# A nanobody against a bacterial CoA-binding domain-containing protein

The starting design was a nanobody (VHH) that rested two of its binding loops, CDR2 and CDR3, against a bacterial CoA-binding domain-containing protein. Every structure and every verdict on binding here was computed, not measured.

Target sequence: MERNKLIAVVGVSENPDKTGFKIFTDLLRAGFKVVAIGIRSGTVAGKPIYKSLKDLPVKPDMILTVVPPAGTDKIVDDAIYLGIKEVWMQPGSQSETAVQKAKAAEMKVTESGCFMLIHGIW

Starting design: QVQLVESGGGLVQAGGSLRLSCAASGLTFSNSVMAWFRRAPGKEREFVAAIVVQYDVTYYADSVKGRFTISRDHAKNTVSLQMNSLRPEDTAVYYCAAAELRPMIEPGSESTYDYWGQGTRVTVSA

Here is the predicted structure of the unmutated complex.
Amino acid sequence: MERNKLIAVVGVSENPDKTGFKIFTDLLRAGFKVVAIGIRSGTVAGKPIYKSLKDLPVKPDMILTVVPPAGTDKIVDDAIYLGIKEVWMQPGSQSETAVQKAKAAEMKVTESGCFMLIHGIW
Amino acid sequence: QVQLVESGGGLVQAGGSLRLSCAASGLTFSNSVMAWFRRAPGKEREFVAAIVVQYDVTYYADSVKGRFTISRDHAKNTVSLQMNSLRPEDTAVYYCAAAELRPMIEPGSESTYDYWGQGTRVTVSA
């Protein structure tokens, strides 16, 4: 079930020392279907980095935020507009405003816990 | 020039299986969405299954979910439809369709696809 979902990882860059890069590449290696969202164009593991959710070829099933809380707030606005139904906020990316908006839009919200640890990747 | 060539159609008894294949040429296979549609006698063409090739993201019509599996083969530039537990109502001409990826495609919509094969006939007997 989870491995058939398309996950948009938000906060990806080409810098391998950054958490977004590590999460994206480790999810890909673990067999998850992932697309990368970041503020700069580029590639990671042969996959393009898209600048916004609306640029993705298909609507993701879930967004996974690896950005500061202000970035989570912005991406949740976009996710609501596009009708994306789930958001997972990694440790350090939680925004109470984003949680409230996402819940009001009837999104499934995970605001605590590390996706990587819960799925046994880390 | 894009060409899509279907194969694997035929006659099968209800409960049986068939595997359809679609060989694609003239488009960038890894940057495509490919789909199967079908047209039963006297009916309009309907969506069956689609795959976003680069990401292996799949979509199925409710009527085939759990029985049909769409898959890709990068080495052969082919997409296959494994059809199990076939029923007489699955009788149709099956069409392969393709498009280059673009933002926010709708995989289940006939209008998404720019390229179509000639179709392969599947007959499921009682």

Numbering runs sequentially along each chain, not by an antibody scheme. In CDR2, the binder's Gln54 made a backbone hydrogen bond with target Lys47, while its Tyr55 lay against target Val35 and hydrogen-bonded to target Tyr50. Binder Asp56 paired with target Lys33, and binder Val57 touched target Leu6. In CDR3, Leu101, Pro103, Met104 and Ile105 followed the target's Asp55 to Lys59 stretch.

## The Lys33 strand and the Pro57 loop

Modeling suggested that, upon the replacement D56Q, the binder lost affinity. Its Asp56 had lain against target Lys33, forming a salt bridge and a backbone hydrogen bond. Glutamine carries no charge, so losing the ion pair was the likely cost, although this variant could not be placed reliably on the target. Asp56 stayed.

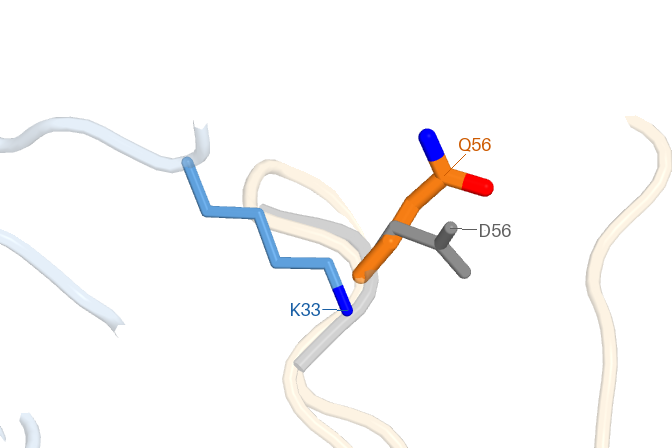
D56Q beside target Lys33, with the old side chain gray, the new one orange and the target blue. Dashes in these pictures mark polar contacts in a single prediction; the description keeps to bonds found in a majority of the models.

With D56W+I105F, predicted binding weakened sharply, and the pair was dropped. Tryptophan removed the same charge, while phenylalanine put a rigid ring where binder Ile105 had touched target Val58. No dependable pose emerged, and the blame could not be divided.

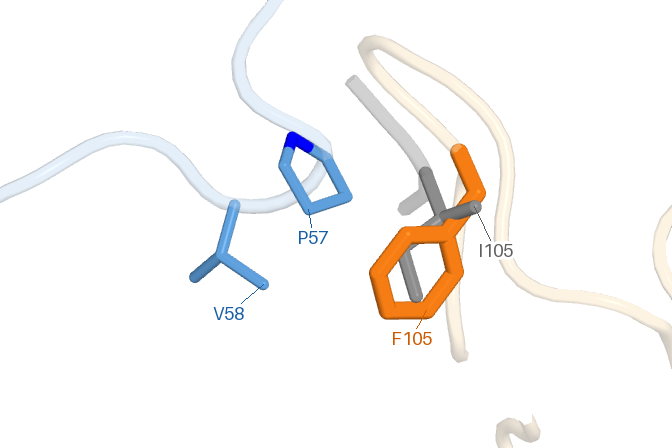
I105F beside target Pro57 and Val58.

With I105L, the binder likely ranked above the starting design. Its Leu105 kept the main-chain hydrogen bond to target Pro57 but no longer packed against target Val58, and its Met104 lost contact with target Lys59. In exchange, binder Pro107 met target Val58 and binder Val57 reached target Lys33. Moving the side-chain branch away from the backbone may have let the loops settle better. This variant became the working design.

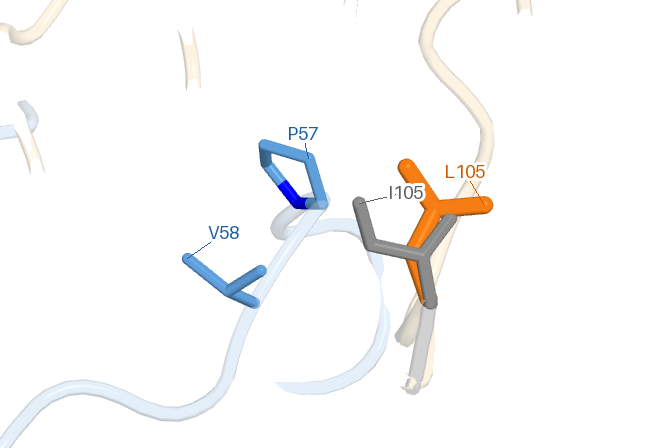
I105L beside target Pro57 and Val58.

Y55E+M104K was a large predicted loss for binding and was not kept. Binder Tyr55 had covered target Val35, and binder Met104 had lain against target Leu56 and Val58. Placing charges against these nonpolar groups was probably costly, but the variant gave no trustworthy pose, and neither replacement was tested alone.

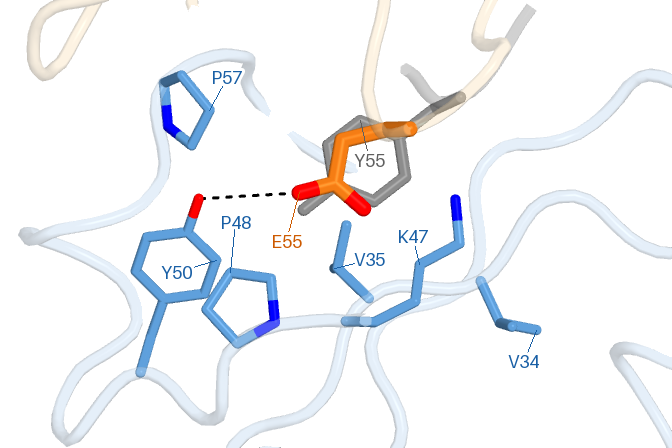
Y55E among target Val34, Val35, Lys47, Pro48, Tyr50 and Pro57.

## The CDR1 edge and the surroundings of target Pro57 and Val58

Upon S30R, the modelled binder lost affinity, so Ser30 stayed. Neither serine nor arginine held a persistent target contact from this CDR1 position, which left the decline unexplained.

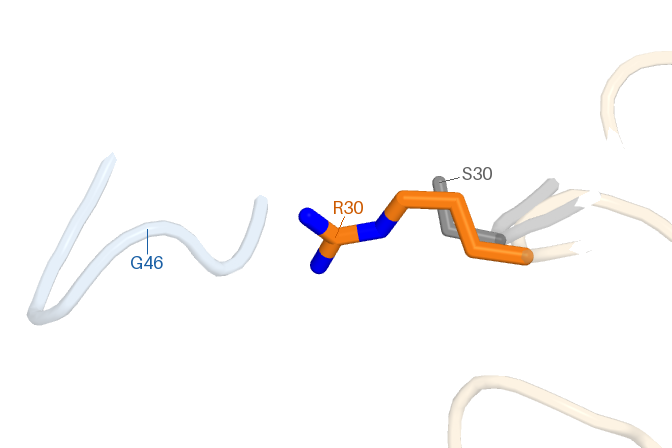
S30R near target Gly46.

With R102L+P107Y, computed binding fell steeply, and both were discarded. Binder Arg102 had only grazed target Leu56 and Pro57, whereas binder Pro107 had rested on target Val58. Proline also restricts the backbone, so tyrosine may have altered the loop's shape as well as that contact. With the pose uncertain, a cost from R102L was also possible.

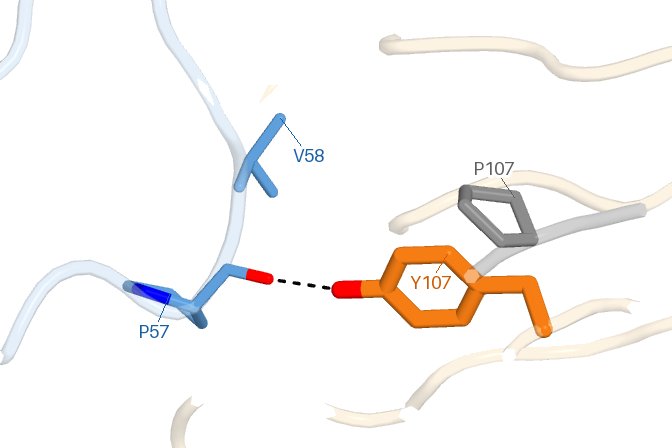
P107Y beside target Pro57 and Val58.

With L101Y, the binder likely ranked far below the working design. Its Leu101 had sat against the ring of target Pro57, and the tyrosine variant found no convincing placement. A longer aromatic side chain with a polar tip perhaps did not fit there. Leu101 was retained.

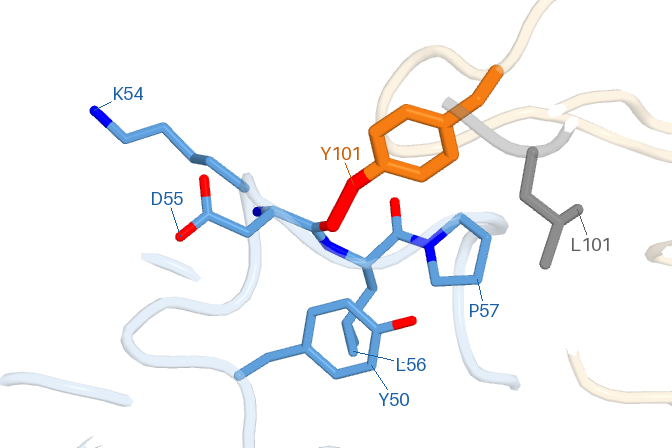
L101Y among target Tyr50, Lys54, Asp55, Leu56 and Pro57.

Y59V was a heavy loss for predicted binding, and tyrosine stayed. Binder Tyr59 had merely brushed target Val58, and the variant had no reliable pose, so contacts explained little. The ring may have supported the binder's own loops.

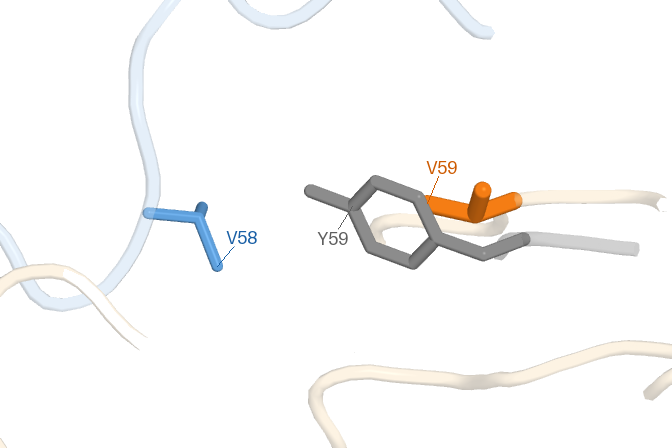
Y59V near target Val58.

Modeling suggested that, upon L105Y, the binder lost much of its affinity. Its Leu105 had shared a main-chain hydrogen bond with target Pro57, whereas tyrosine left the pose unresolved. A bulky ring may obstruct that close approach of backbones, a reading consistent with the earlier variant containing phenylalanine here. Leu105 remained.

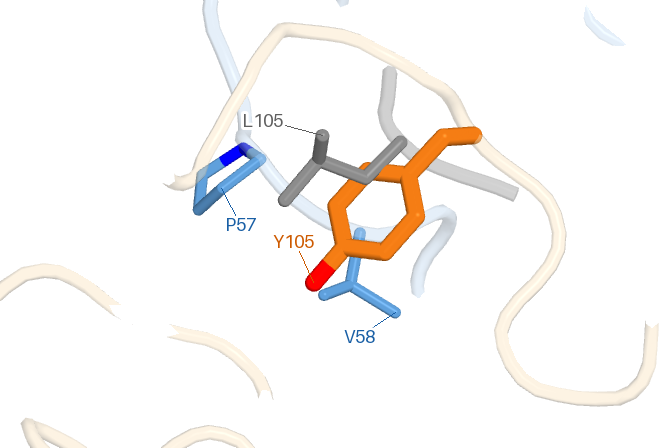
L105Y beside target Pro57 and Val58.

## Across the target's Lys47 loop, Asp55 and Leu6

With Q54L+M104I, predicted binding weakened, and the working design stood. Binder Leu54 kept the backbone hydrogen bond to target Lys47 and added packing against target Lys47 and Pro48. Binder Ile104, however, only skimmed the surface, losing methionine's main-chain bonds to target Leu56 and Pro57 and its packing on target Leu56 and Val58. Binder Pro107 also left target Val58, and packing on target Lys33 passed from binder Val57 to binder Asp56. The contacts cast suspicion on M104I, though no variant isolated it.

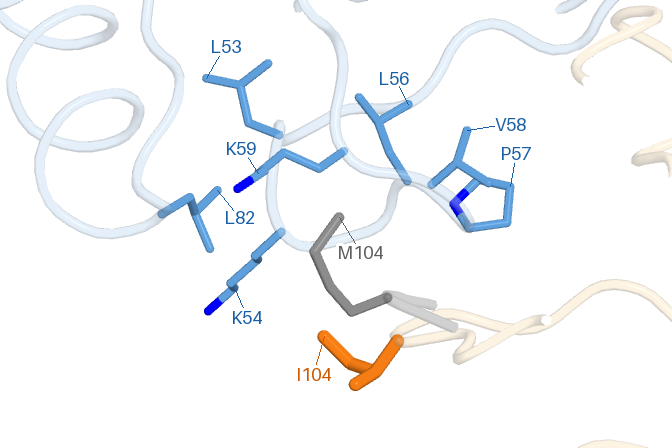
M104I among target residues including Lys54, Leu56, Pro57, Val58 and Lys59.

With P103M, the binder likely fell far below the working design. Its Pro103 had leaned on target Asp55, and no credible pose was found with methionine. Proline probably shaped the backbone for the hydrogen bonds made by the next two residues, and it was kept.

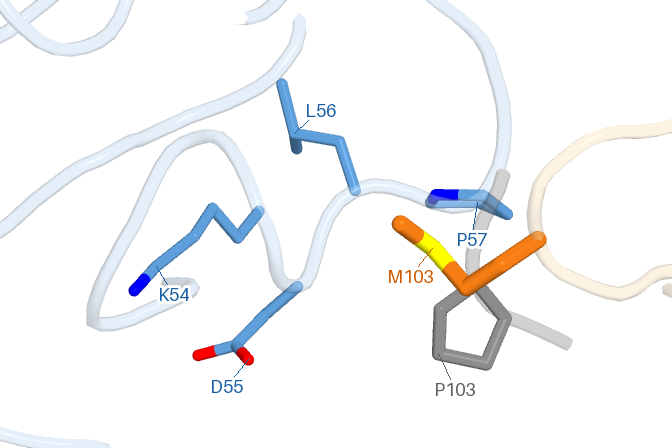
P103M beside target Lys54, Asp55, Leu56 and Pro57.

V57F was a large computed loss for binding and was set aside. Binder Val57 had nestled against target Leu6 and Lys33. Phenylalanine is also nonpolar but much larger, so crowding was plausible, though there was no firm pose to confirm it.

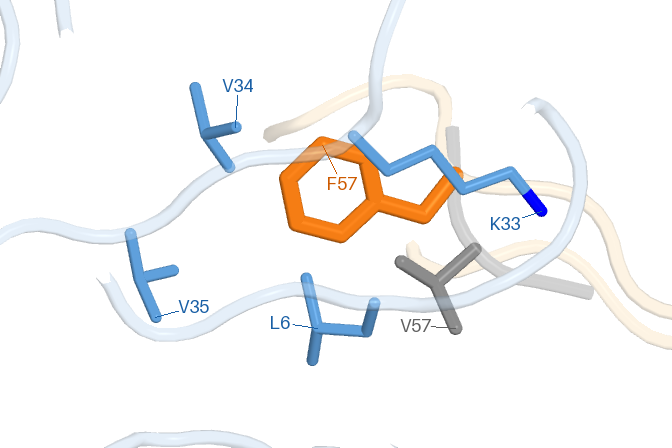
V57F beside target Leu6, Lys33, Val34 and Val35.

Modeling suggested that, upon S30R+Q54L, the binder gained a great deal of affinity, and this became the working design. Where Ser30 had made no lasting contact, binder Arg30 now hydrogen-bonded to the backbone of target Gly46, despite the nearby positive charge of target Lys47. Binder Leu54 kept glutamine's backbone bond to that lysine and also packed against it, as suits lysine's long hydrocarbon stem. Since S30R alone had been unfavorable, leucine may have seated this edge so that arginine could reach its partner. Q54L was never tested alone, so arginine's share of the gain remained unknown.

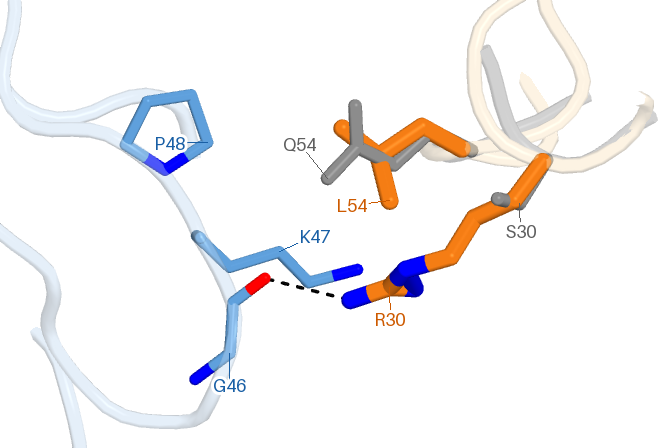
S30R+Q54L beside target Gly46, Lys47 and Pro48.

## The binder's CDR1, CDR3 and Val57

With R30N+P103F, expected binding weakened greatly, and neither was kept. Asparagine may have been too short to repeat the bond from binder Arg30 to target Gly46, while phenylalanine replaced the proline that had touched target Asp55. The pose was indeterminate, and either change could have contributed.

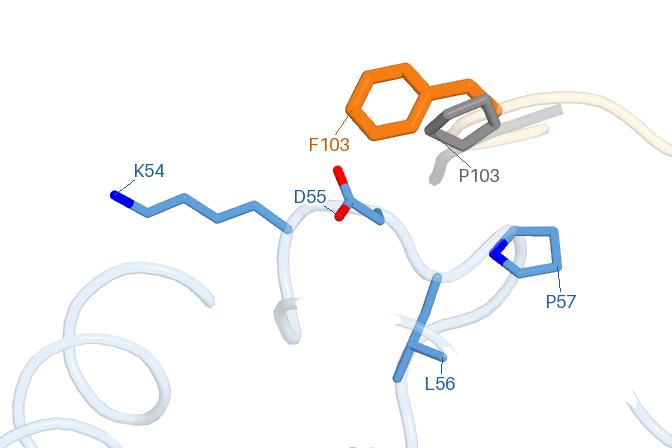
P103F beside target Lys54, Asp55, Leu56 and Pro57.

With R102V+P103G, the binder likely ranked far below the working design, which stood. Its Arg102 had lightly touched target Leu56 and Pro57, and its Pro103 had rested on target Asp55. The variant could not be positioned with confidence. Every variant lacking this proline had fared badly, whether the substitute was large or tiny, which suggested a role in loop shape, though R102V may also have mattered.

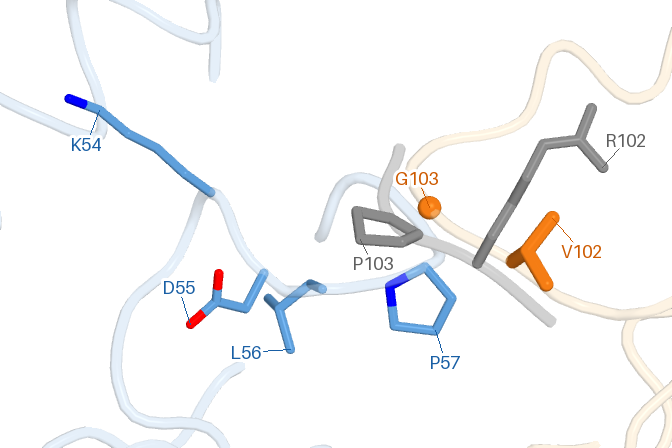
R102V+P103G beside target Lys54, Asp55, Leu56 and Pro57.

N31D+G108P was predicted to be about binding-neutral and was not carried forward. Neither binder position held a steady target contact before or after. Binder Arg30 no longer sat close to the like charge of target Lys47, but this brought no evident benefit.

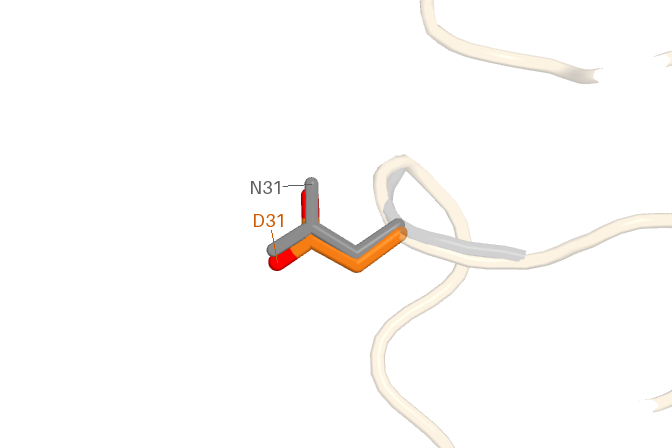
N31D, with no target residue near enough to be drawn.

Upon V57D, the modelled binder lost much of its affinity, so valine stayed. Aspartate might seem a natural partner for target Lys33, but binder Val57 had packed against both that residue and target Leu6. No secure pose emerged. Together with V57F, this suggested a site suited to a small nonpolar side chain.

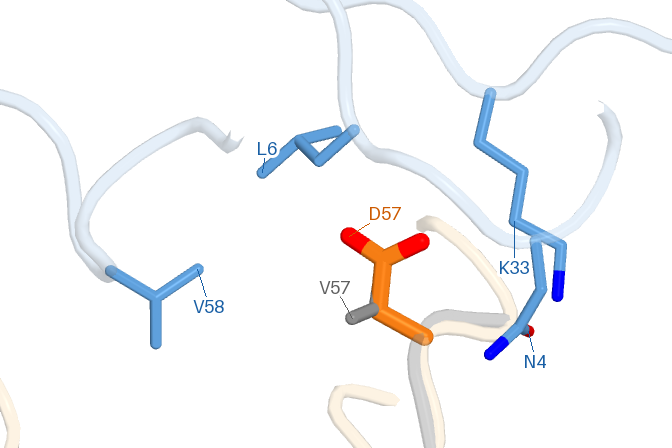
V57D laid onto the earlier design's pose, beside target Asn4, Leu6, Lys33 and Val58.

## The whole interface

The best design carried S30R+Q54L+I105L and was predicted to bind far better than the start, with a confidently modelled interface.

Final design: QVQLVESGGGLVQAGGSLRLSCAASGLTFRNSVMAWFRRAPGKEREFVAAIVVLYDVTYYADSVKGRFTISRDHAKNTVSLQMNSLRPEDTAVYYCAAAELRPMLEPGSESTYDYWGQGTRVTVSA

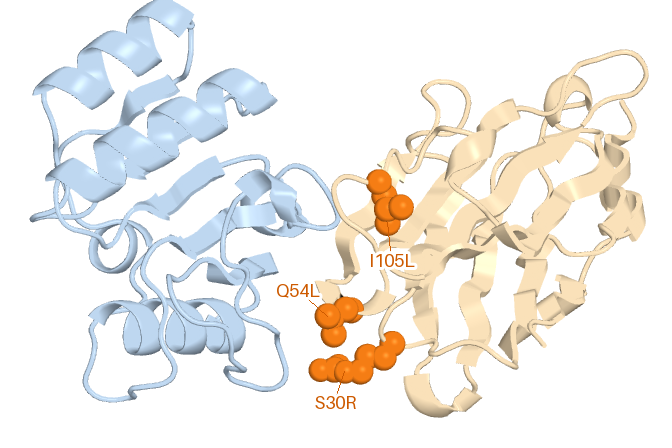
The final complex, with the target pale blue, the binder pale orange and the side chains that differ from the start as orange spheres.

Along the target's strands, the predictions favored an aromatic binder Tyr55 over target Val34 and Val35, an acidic binder Asp56 against target Lys33, and a small nonpolar binder Val57 by target Leu6. At the target's Gly46 and Lys47, they favored the binder's nonpolar Leu54 together with a long hydrogen-bond donor, Arg30.

Along the target's Asp55 to Val58 stretch, they favored main-chain pairing through the binder's flexible, nonpolar Met104 and Leu105, flanked by its Leu101, Pro103 and Pro107. Binder Val52 also packed against target Val58, and binder Tyr59 was worth keeping despite its slight contact.

The predictions argued against aromatic rings at binder positions 57, 101 and 105, charges in place of nonpolar contacts, and removing either the charge of Asp56 or the ring of Pro103.